# Mutations in a minibinder against a Streptomyces Tox-REase-2 domain

The target was a Tox-REase-2 domain-containing protein from Streptomyces.

Target sequence: MYQMRVAGYPERQVPLPAAATGKSGKRLMVDGMRRVDGYAIEAKHVRDPGKCATYRSIDRVNKTLGTPPKLDKNGAVKFDPHRDGMYRGDASELARYRAALADPRNDEIRGFEIITNDKPAAPYWQSMMAMSEVNGNARYVP

Starting binder sequence: MSKAMKKFKKKILKVFKKVGVNDEEDLKDMLLYIDLNMYNESEEEVEELKKFAKKEYKKNIKALKKKQ

Modelled complex:
């Protein structure tokens, strides 16, 4: 429902280069396409922004990255759901977006817009996009 | 079971294998990981994944005790 409301276009699959995926024929699902400016739209709907949503914020990122990683009894780095699950996963997704923008088969896609119902997450996604060199922007839509 | 659910279950198993989920703190972190990364899925689907993770945790703890 949120995805249909904010993306405006039907979902579509766009190709990814083999160099980015290690296999030919892989595709990326985008939630919508805005033809007036050539932006692919990605909806990031959080189920309960008051209870679940505060973890994607600039303040939480800075806290997580500023804290030394926890170690297990063997001295190995323990899994951290923010660093290893969320931030690393988001960066990997954005790397796929960048690869799609670089593929000449997608020359009508000029950038991505990430739209979220989680207000603190919009600046988070904007910063992550900038660091991942993904052309576009992020914005909050309730 | 959807493609997204199968894909996420594989991610959960990868964390168990490569990083380890060896105590209750690790389990709490795994459950938070599920909450943080399931966009657009229903609460029922999220609970199914949490149930799956708890089941795999119990198997993992049992296996660790057998090695002692």
């Amino acid at each position: 429902m949120y995805q249909m409301r904010v993306a405006g276009y039907p979902e579509r699959q766009v190709p990814l280069p083999a160099a980015a995926t290690g296999k030919s024929g892989k595709r990326l699902m985008v939630d919508g396409m805005r033809r007036v400016d050539g932006y692919a739209i990605e909806a990031k709907h959080v189920r309960d922004p008051g209870k679940c949503a505060t973890y994607r914020s600039i303040d939480r990122v800075n806290k997580t990255l500023g804290t030394p990683p926890k170690l297990d009894k063997n001295g190995a780095v323990k899994f951290d759901p923010h660093r290893d699950g969320m931030y690393r996963g988001d960066a990997s997704e954005l790397a796929r977006y960048r690869a799609a923008l670089a593929d000449p088969r997608n020359d009508e896609i000029r950038g991505f817009e990430i739209i979220t119902n989680d207000k603190p997450a919009a600046p988070y996604w904007q910063s992550m996009m900038a660091m991942s060199e993904v052309n576009g922007n992020a914005r909050y839509v309730p | 079971m959807s493609k997204a659910m199968k894909k996420f279950k594989k991610k959960i198993l990868k964390v168990f294998k490569k990083v380890g989920v060896n105590d209750e703190e690790d389990l709490k972190d795994m459950l938070l990981y599920i909450d943080l990364n399931m966009y657009n899925e229903s609460e029922e689907e999220v609970e199914e994944l949490k149930k799956f993770a708890k089941k795999e945790y119990k198997k993992n703890i049992k296996a660790l005790k057998k090695k002692q």

All structures and binding outcomes here came from computed predictions, not measurements.

## Design 1: L32->I, E41->D, E43->V

These three mutations gave a predicted loss against the starting binder, the first parent. In its second helix, L32 had rested on target P81, while binder E41 and E43 only grazed target R47. The mutant could not be placed reliably. Isoleucine branches close to the backbone and may have fitted the proline less well.

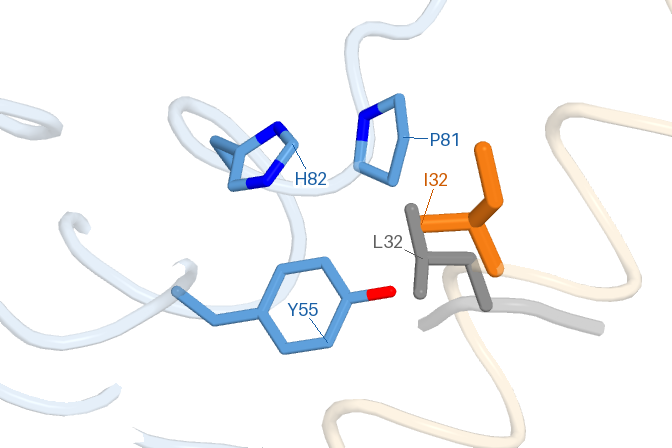
L32->I beside target Y55, P81 and H82, with the old side chain gray, the new one orange and target residues blue. Dashes in these pictures mark polar contacts in a single prediction; some don't hold up in repeat predictions, and the text doesn't count them.

## Design 2: Y33->K, Y39->F

Y33->K with Y39->F was predicted to be deleterious. Binder Y33 had covered target F79, P81 and G85, and loop residue Y39 had lain against target K44 and R56, hydrogen bonding to the latter. No dependable complex emerged. Lysine was plausibly a poor substitute for a ring on a nonpolar patch, though its effect was not isolated.

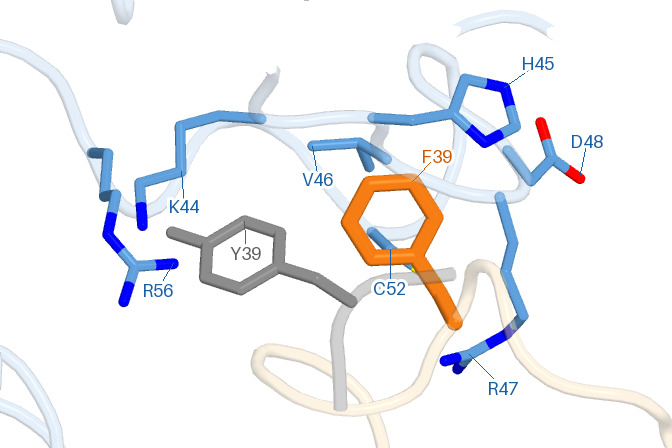
Y39->F overlaid on the parent's pose, near target K44, V46 and R56.

## Design 3: D23->L, D29->N, N40->Q

This combination was predicted to destabilize the complex, and its binding mode was uncertain. Binder D29, in helix 2, had sat against target P81. The binder's loop residues had made only faint contact, D23 with target K78 and N40 with target Q3, A43 and H45. These contacts offered no clear explanation.

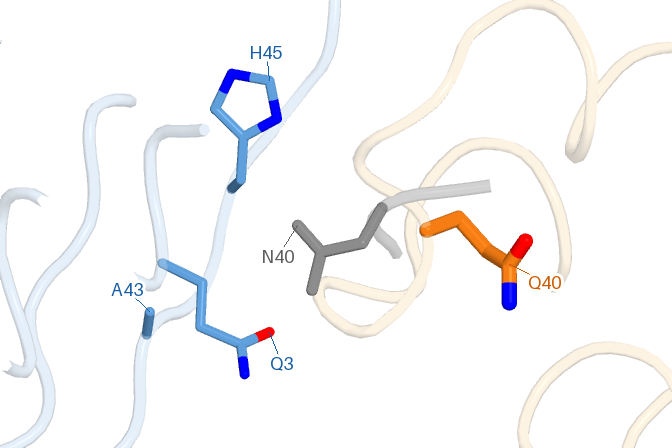
N40->Q beside target Q3, A43 and H45.

## Design 4: L36->V, N40->L, V46->W

The three mutations were predicted to be neutral together, and the parent stayed. In binder helix 2, the shorter V36 kept target Y55, M86 and a backbone hydrogen bond to R56, but lost P81 and H82. Binder L40 made a backbone hydrogen bond to target H45, and binder W46 lay on target R47 as valine had. Elsewhere, binder N37 gained a hydrogen bond to target R56 while packing on target F79 diminished, so gains and losses may have cancelled.

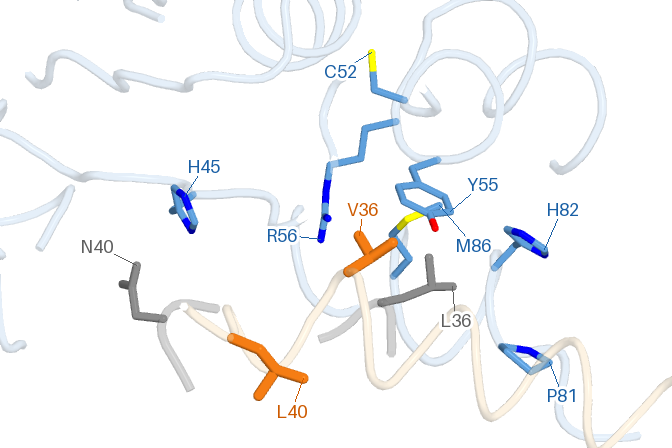
L36->V and N40->L with target H45, Y55, R56, P81, H82 and M86.

## Design 5: D29->I, D35->Y, L36->F

A predicted loss followed these helix 2 mutations, with no trustworthy pose. Binder D29 had touched target P81, binder D35 had formed a salt bridge with target R47, and binder L36 had nestled among target Y55, P81, H82 and M86. Removing the charge pair or crowding the leucine's site could have been responsible.

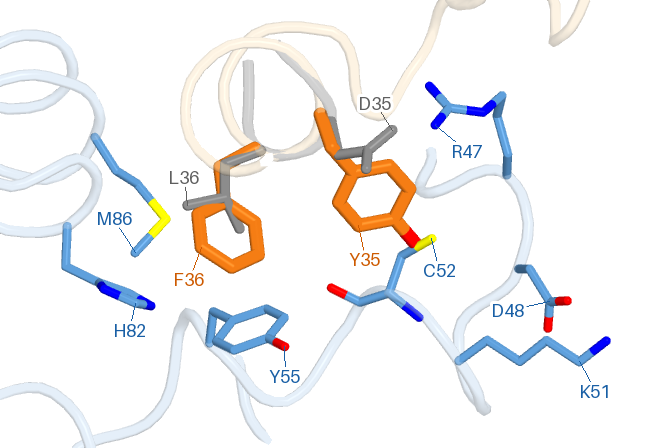
L36->F and D35->Y overlaid on the parent's pose, near target R47, Y55, H82 and M86.

## Design 6: K18->E, N37->K, K66->A

This set was predicted to be harmful. Binder K18 and K66 had no persistent target partners, and N37, in helix 2, had only brushed target R56, G85 and M86. The mutant's position was unresolved, but a lysine near target R56 may have introduced charge repulsion.

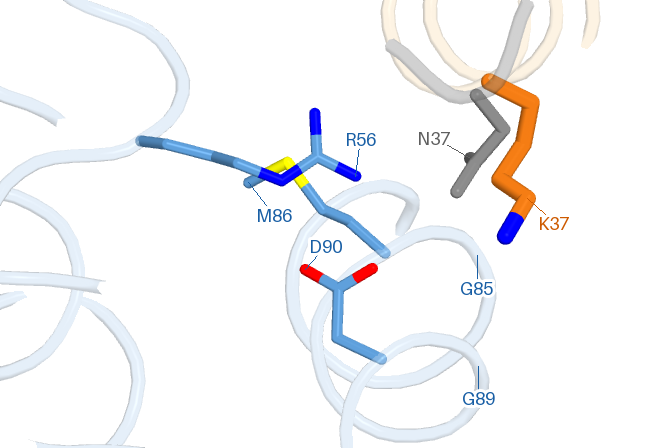
N37->K near target R56, G85, M86 and D90.

## Design 7: N40->Y, E43->S

N40->Y with E43->S was predicted to be harmless but no improvement, and was not kept. Binder Y40 hydrogen bonded to the backbone of target A43, which asparagine had only skimmed. Binder S43, like the glutamate before it, hardly reached target R47. The added bond apparently brought little net benefit.

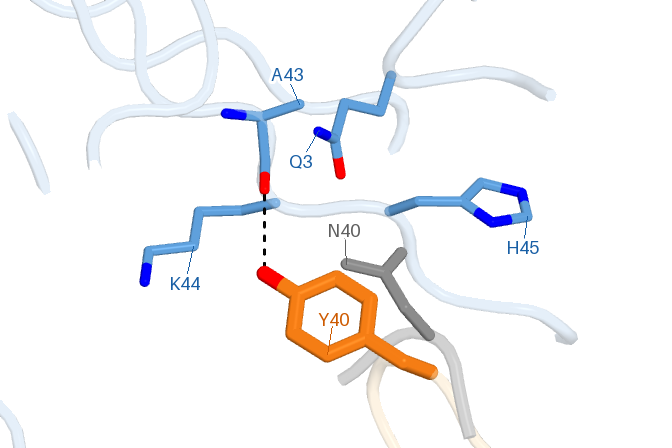
N40->Y beside target Q3, A43, K44 and H45.

## Design 8: D26->M, M38->F

Pairing D26->M with M38->F produced a predicted loss and no reliable placement. Binder D26 had formed a salt bridge from helix 2 to target K78, and the backbone of binder M38 had hydrogen bonded to target R47. Uncharged methionine could not replace the salt bridge, a plausible cost, although phenylalanine might also have disturbed the loop.

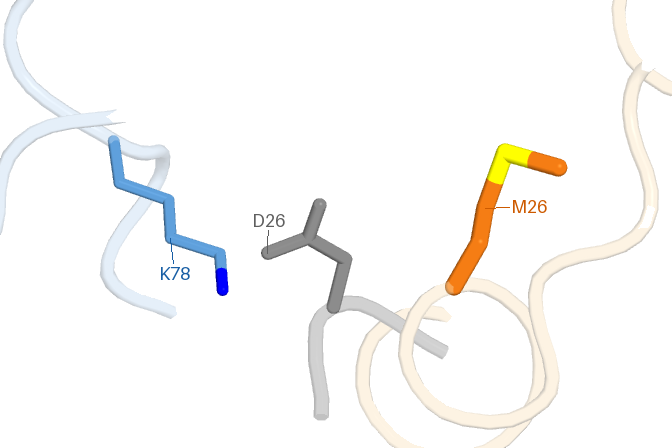
D26->M beside target K78.

## Design 9: E25->I, N40->T

E25->I and N40->T were together predicted to be deleterious. The first removed a salt bridge between binder helix 2 and target K70. The second put a branched side chain in the loop beside target Q3, A43 and H45. Without a credible model of the complex, the cause remained open.

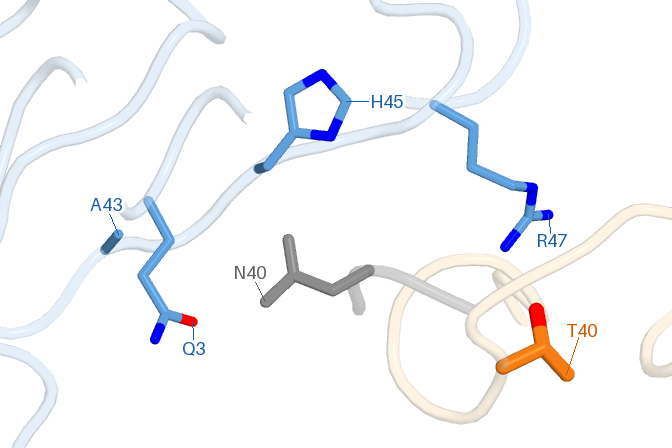
N40->T overlaid on the parent's pose, near target Q3, A43, H45 and R47.

## Design 10: V19->Y, E41->F

V19->Y with E41->F gave a large predicted gain and became the parent. In binder helix 1, V19 had reached only target F79. Y19 lay against target K78, F79 and D84 and hydrogen bonded to D84 and R88, suggesting that a long ring with a polar tip suited this mixed surface. In the binder loop, F41 made a backbone hydrogen bond to target R47, which E41 had scarcely touched, so either mutation could have contributed. The gain came despite binder K18 approaching the similarly charged target R88.

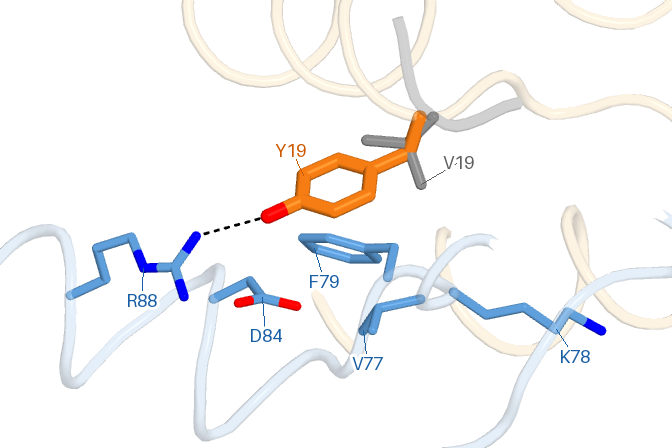
V19->Y among target V77, K78, F79, D84 and R88.

## Design 11: E25->A, Y33->Q

Against the new parent, this pair was predicted to destabilize the complex severely. Binder E25 had formed salt bridges with target K70 and K78, and binder Y33 had covered target F79 and G85. No convincing pose was found, perhaps because helix 2 gave up both an acid and an aromatic face.

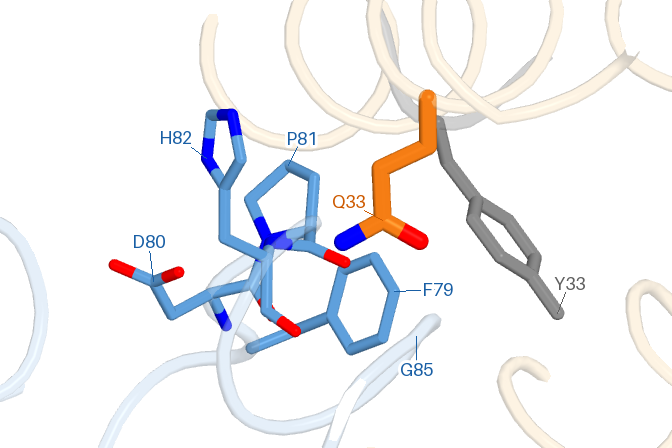
Y33->Q overlaid on the parent's pose, near target F79, P81 and G85.

## Design 12: D26->R, Y39->V, F41->Y

These mutations were predicted to be very harmful, leaving the binder without a settled position. D26->R replaced the salt bridge partner of target K78 with a like charge. Binder Y39 had contacted target V46 and C52 and hydrogen bonded to R56, a reach valine probably lacked. Binder Y39 and F41 had also held target R47 through backbone hydrogen bonds, which a reshaped loop might have lost.

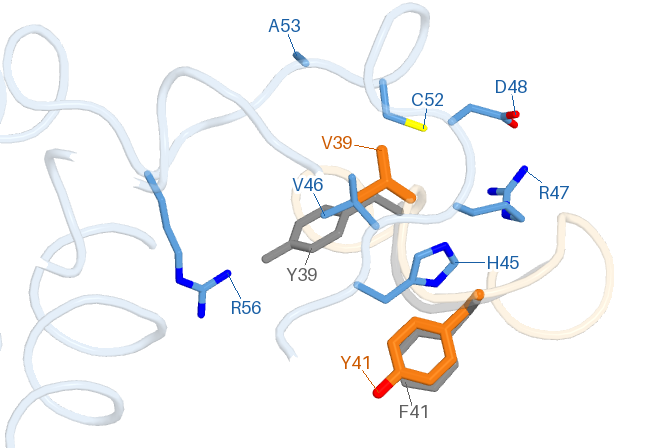
Y39->V and F41->Y overlaid on the parent's pose, near target V46, R47, C52 and R56.

## Design 13: M30->V, Y39->F

A large predicted gain followed M30->V and Y39->F, and both were carried forward. Binder V30 just brushed target F79, whereas M30 had no lasting contact. Lacking the hydroxyl, binder F39 gave up the hydrogen bond to target R56 and settled against K44, R56 and W125. A plain ring may have suited the tryptophan and the nonpolar stems of those basic residues, though the mutations were not separated. Binder E43 also came to rest on target R47, while the bonds from binder E25 to target K70 and binder M38 to target R47 disappeared.

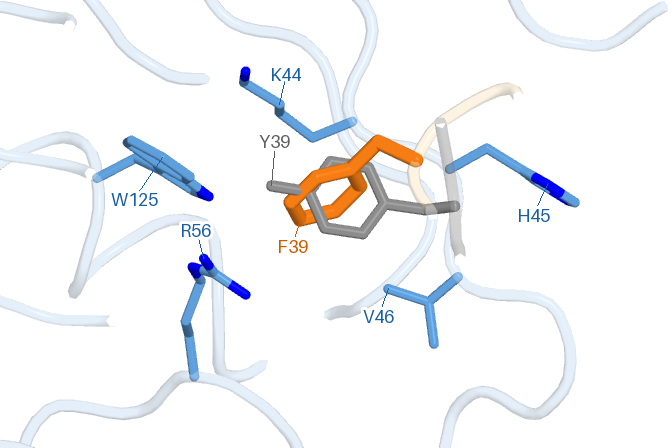
Y39->F with the old binder overlaid on the new pose, near target K44, R56 and W125.

## Design 14: E24->L, D29->N

E24->L with D29->N was predicted to be strongly deleterious, and no reliable complex emerged. In binder helix 2, E24 had no regular target partner and D29 had leaned on target P81. Asparagine is close to aspartate in size, so packing did not readily explain the result. The loss of negative charge may have mattered.

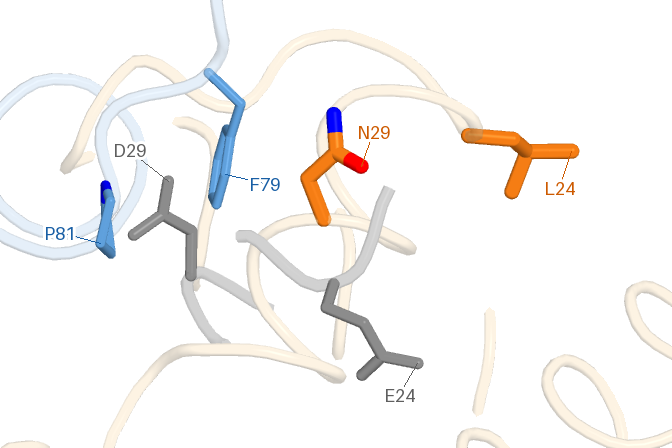
D29->N and E24->L overlaid on the parent's pose, with target F79 and P81.

## Design 15: D29->M, M38->V

This pair brought a large predicted loss and an indeterminate pose. Binder D29 had contacted target P81, while binder M38 had only grazed target R47. A more hydrophobic residue beside the proline was evidently not enough to help, although valine could separately have altered the loop.

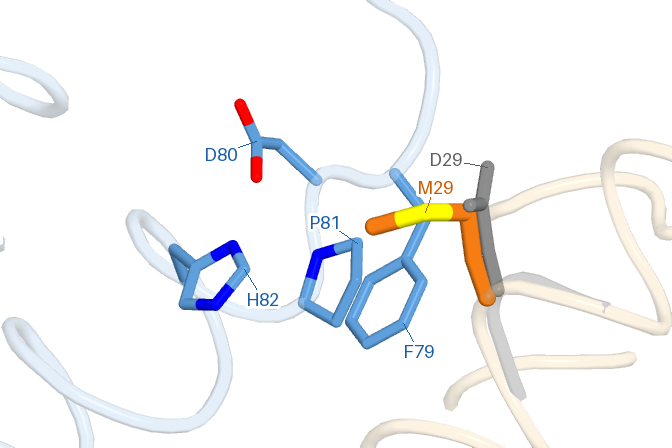
D29->M overlaid on the parent's pose, near target F79, D80, P81 and H82.

## Design 16: N37->M, E43->D, K67->A

The three mutations were predicted to be beneficial, and this design became the parent. Binder M37 packed against target G85, which asparagine had touched only lightly. In binder helix 3, D43 formed a salt bridge with target R47, where the longer glutamate had merely rested. Binder position 67 had no steady contact either way. Better cover of the glycine and a better placed charge were both plausible contributors.

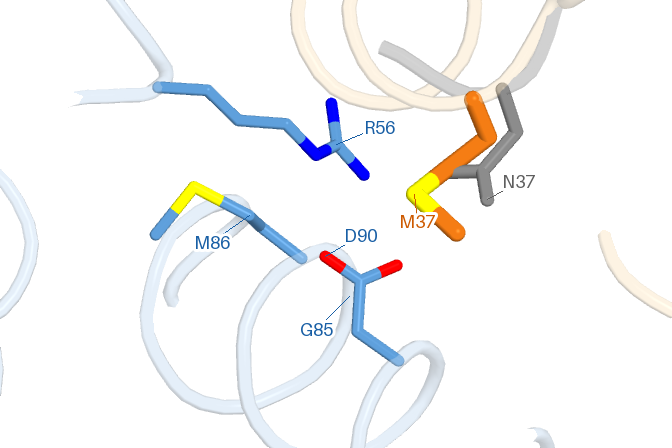
N37->M near target R56, G85, M86 and D90.

## Design 17: L32->F, F41->I

L32->F with F41->I was predicted to be harmful. Binder F32 kept leucine's contact with target P81 and added Y55 and H82, and binder M37 reached target M86. Binder I41 lost phenylalanine's slight contact with target R47. The contacts did not explain the loss, as packing had increased.

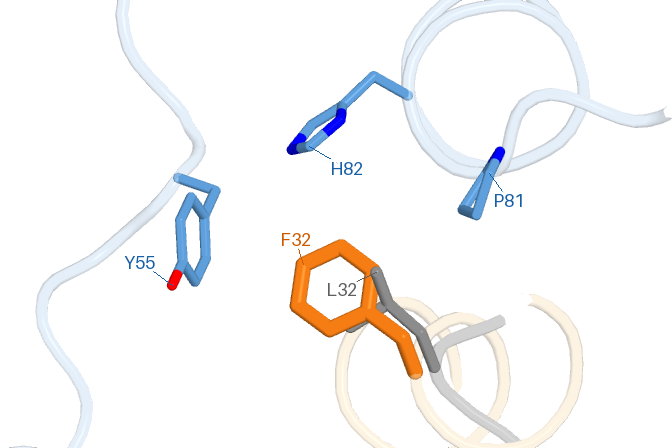
L32->F beside target Y55, P81 and H82.

## Design 18: D29->E, N40->D, D43->M

These mutations were predicted to destabilize the complex greatly. Binder E29 still touched target P81. Binder N40 had hydrogen bonded to the backbone of target A43 and H45, but D40 hardly met H45, possibly because aspartate lacks the amide's hydrogen bond donor. Binder M43 lost the salt bridge to target R47. Binder L36 also lost its backbone hydrogen bond to target R56, and binder F39 left target W125.

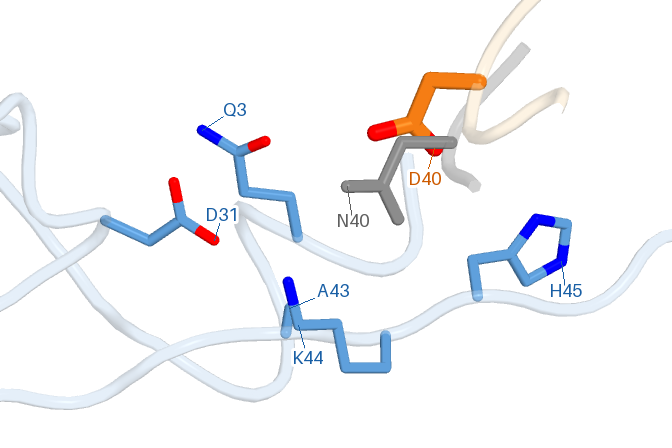
N40->D near target Q3, D31, A43 and H45.

## Design 19: Y19->V, F39->Y

Restoring these two starting residues gave a large predicted loss. Binder V19 kept target F79 but no longer reached K78 or D84. Binder Y39 retained phenylalanine's partners, added target H45 and hydrogen bonded to target R56. The smaller footprint at position 19 was the more visible explanation, but burying a hydroxyl at position 39 may also have carried a cost.

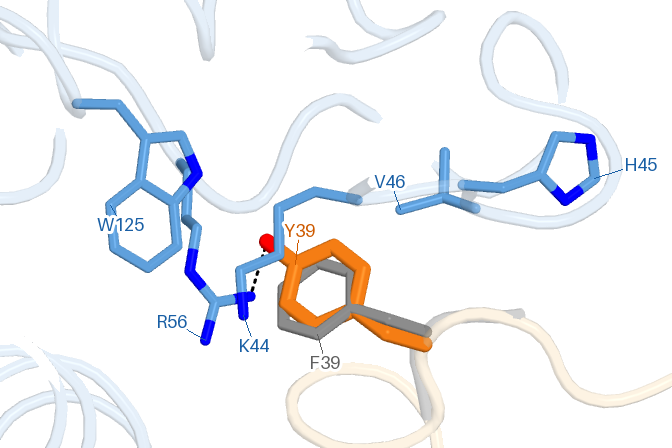
F39->Y among target K44, H45, V46, R56 and W125.

## The final design

Design 16 was the best overall, a large predicted gain over the start. It carried V19->Y, M30->V, N37->M, Y39->F, E41->F, E43->D and K67->A.

Final binder sequence: MSKAMKKFKKKILKVFKKYGVNDEEDLKDVLLYIDLMMFNFSDEEVEELKKFAKKEYKKNIKALKKAQ

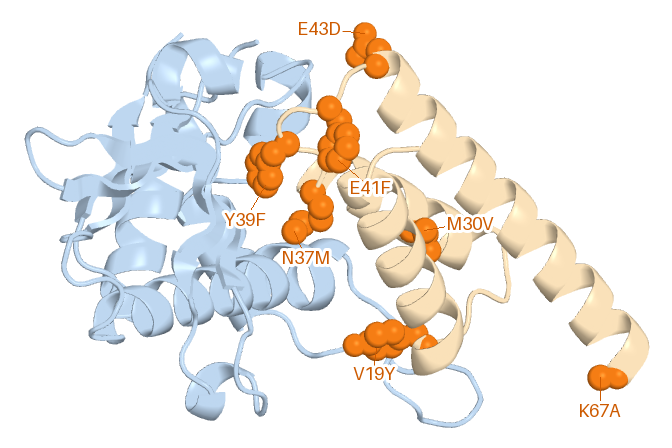
The final complex, with the target pale blue, the binder pale orange and side chains that differ from the start as orange spheres.

## What the predictions favored

Because mutations always came in groups, preferences at single positions remained inferences. The predictions favored aromatic binder residues at three sites: Y19 across target K78, F79 and D84, Y33 over target F79 and G85, and F39 against target K44, V46, R56 and W125. Between them, aliphatic binder L32, L36 and M37 covered target P81, H82, G85 and M86, while binder V15 added to the packing on target F79.

Binder acids were favored opposite the target's basic residues, D26 for target K78 and both D35 and D43 for target R47. Every design that replaced binder D29, beside target P81, fared worse. Binder N40 hydrogen bonded to the target backbone at A43 and H45, although leucine and tyrosine had been tolerated there in the starting background.

The predictions argued against removing those acids, putting lysine or glutamine at binder position 33, shrinking 19 or 39 to valine, and placing positive charge at 26 or 37 or aspartate at 40. Designs with phenylalanine at binder position 32 or 36 also lost ground, so moderately sized aliphatic side chains remained the favored choice there.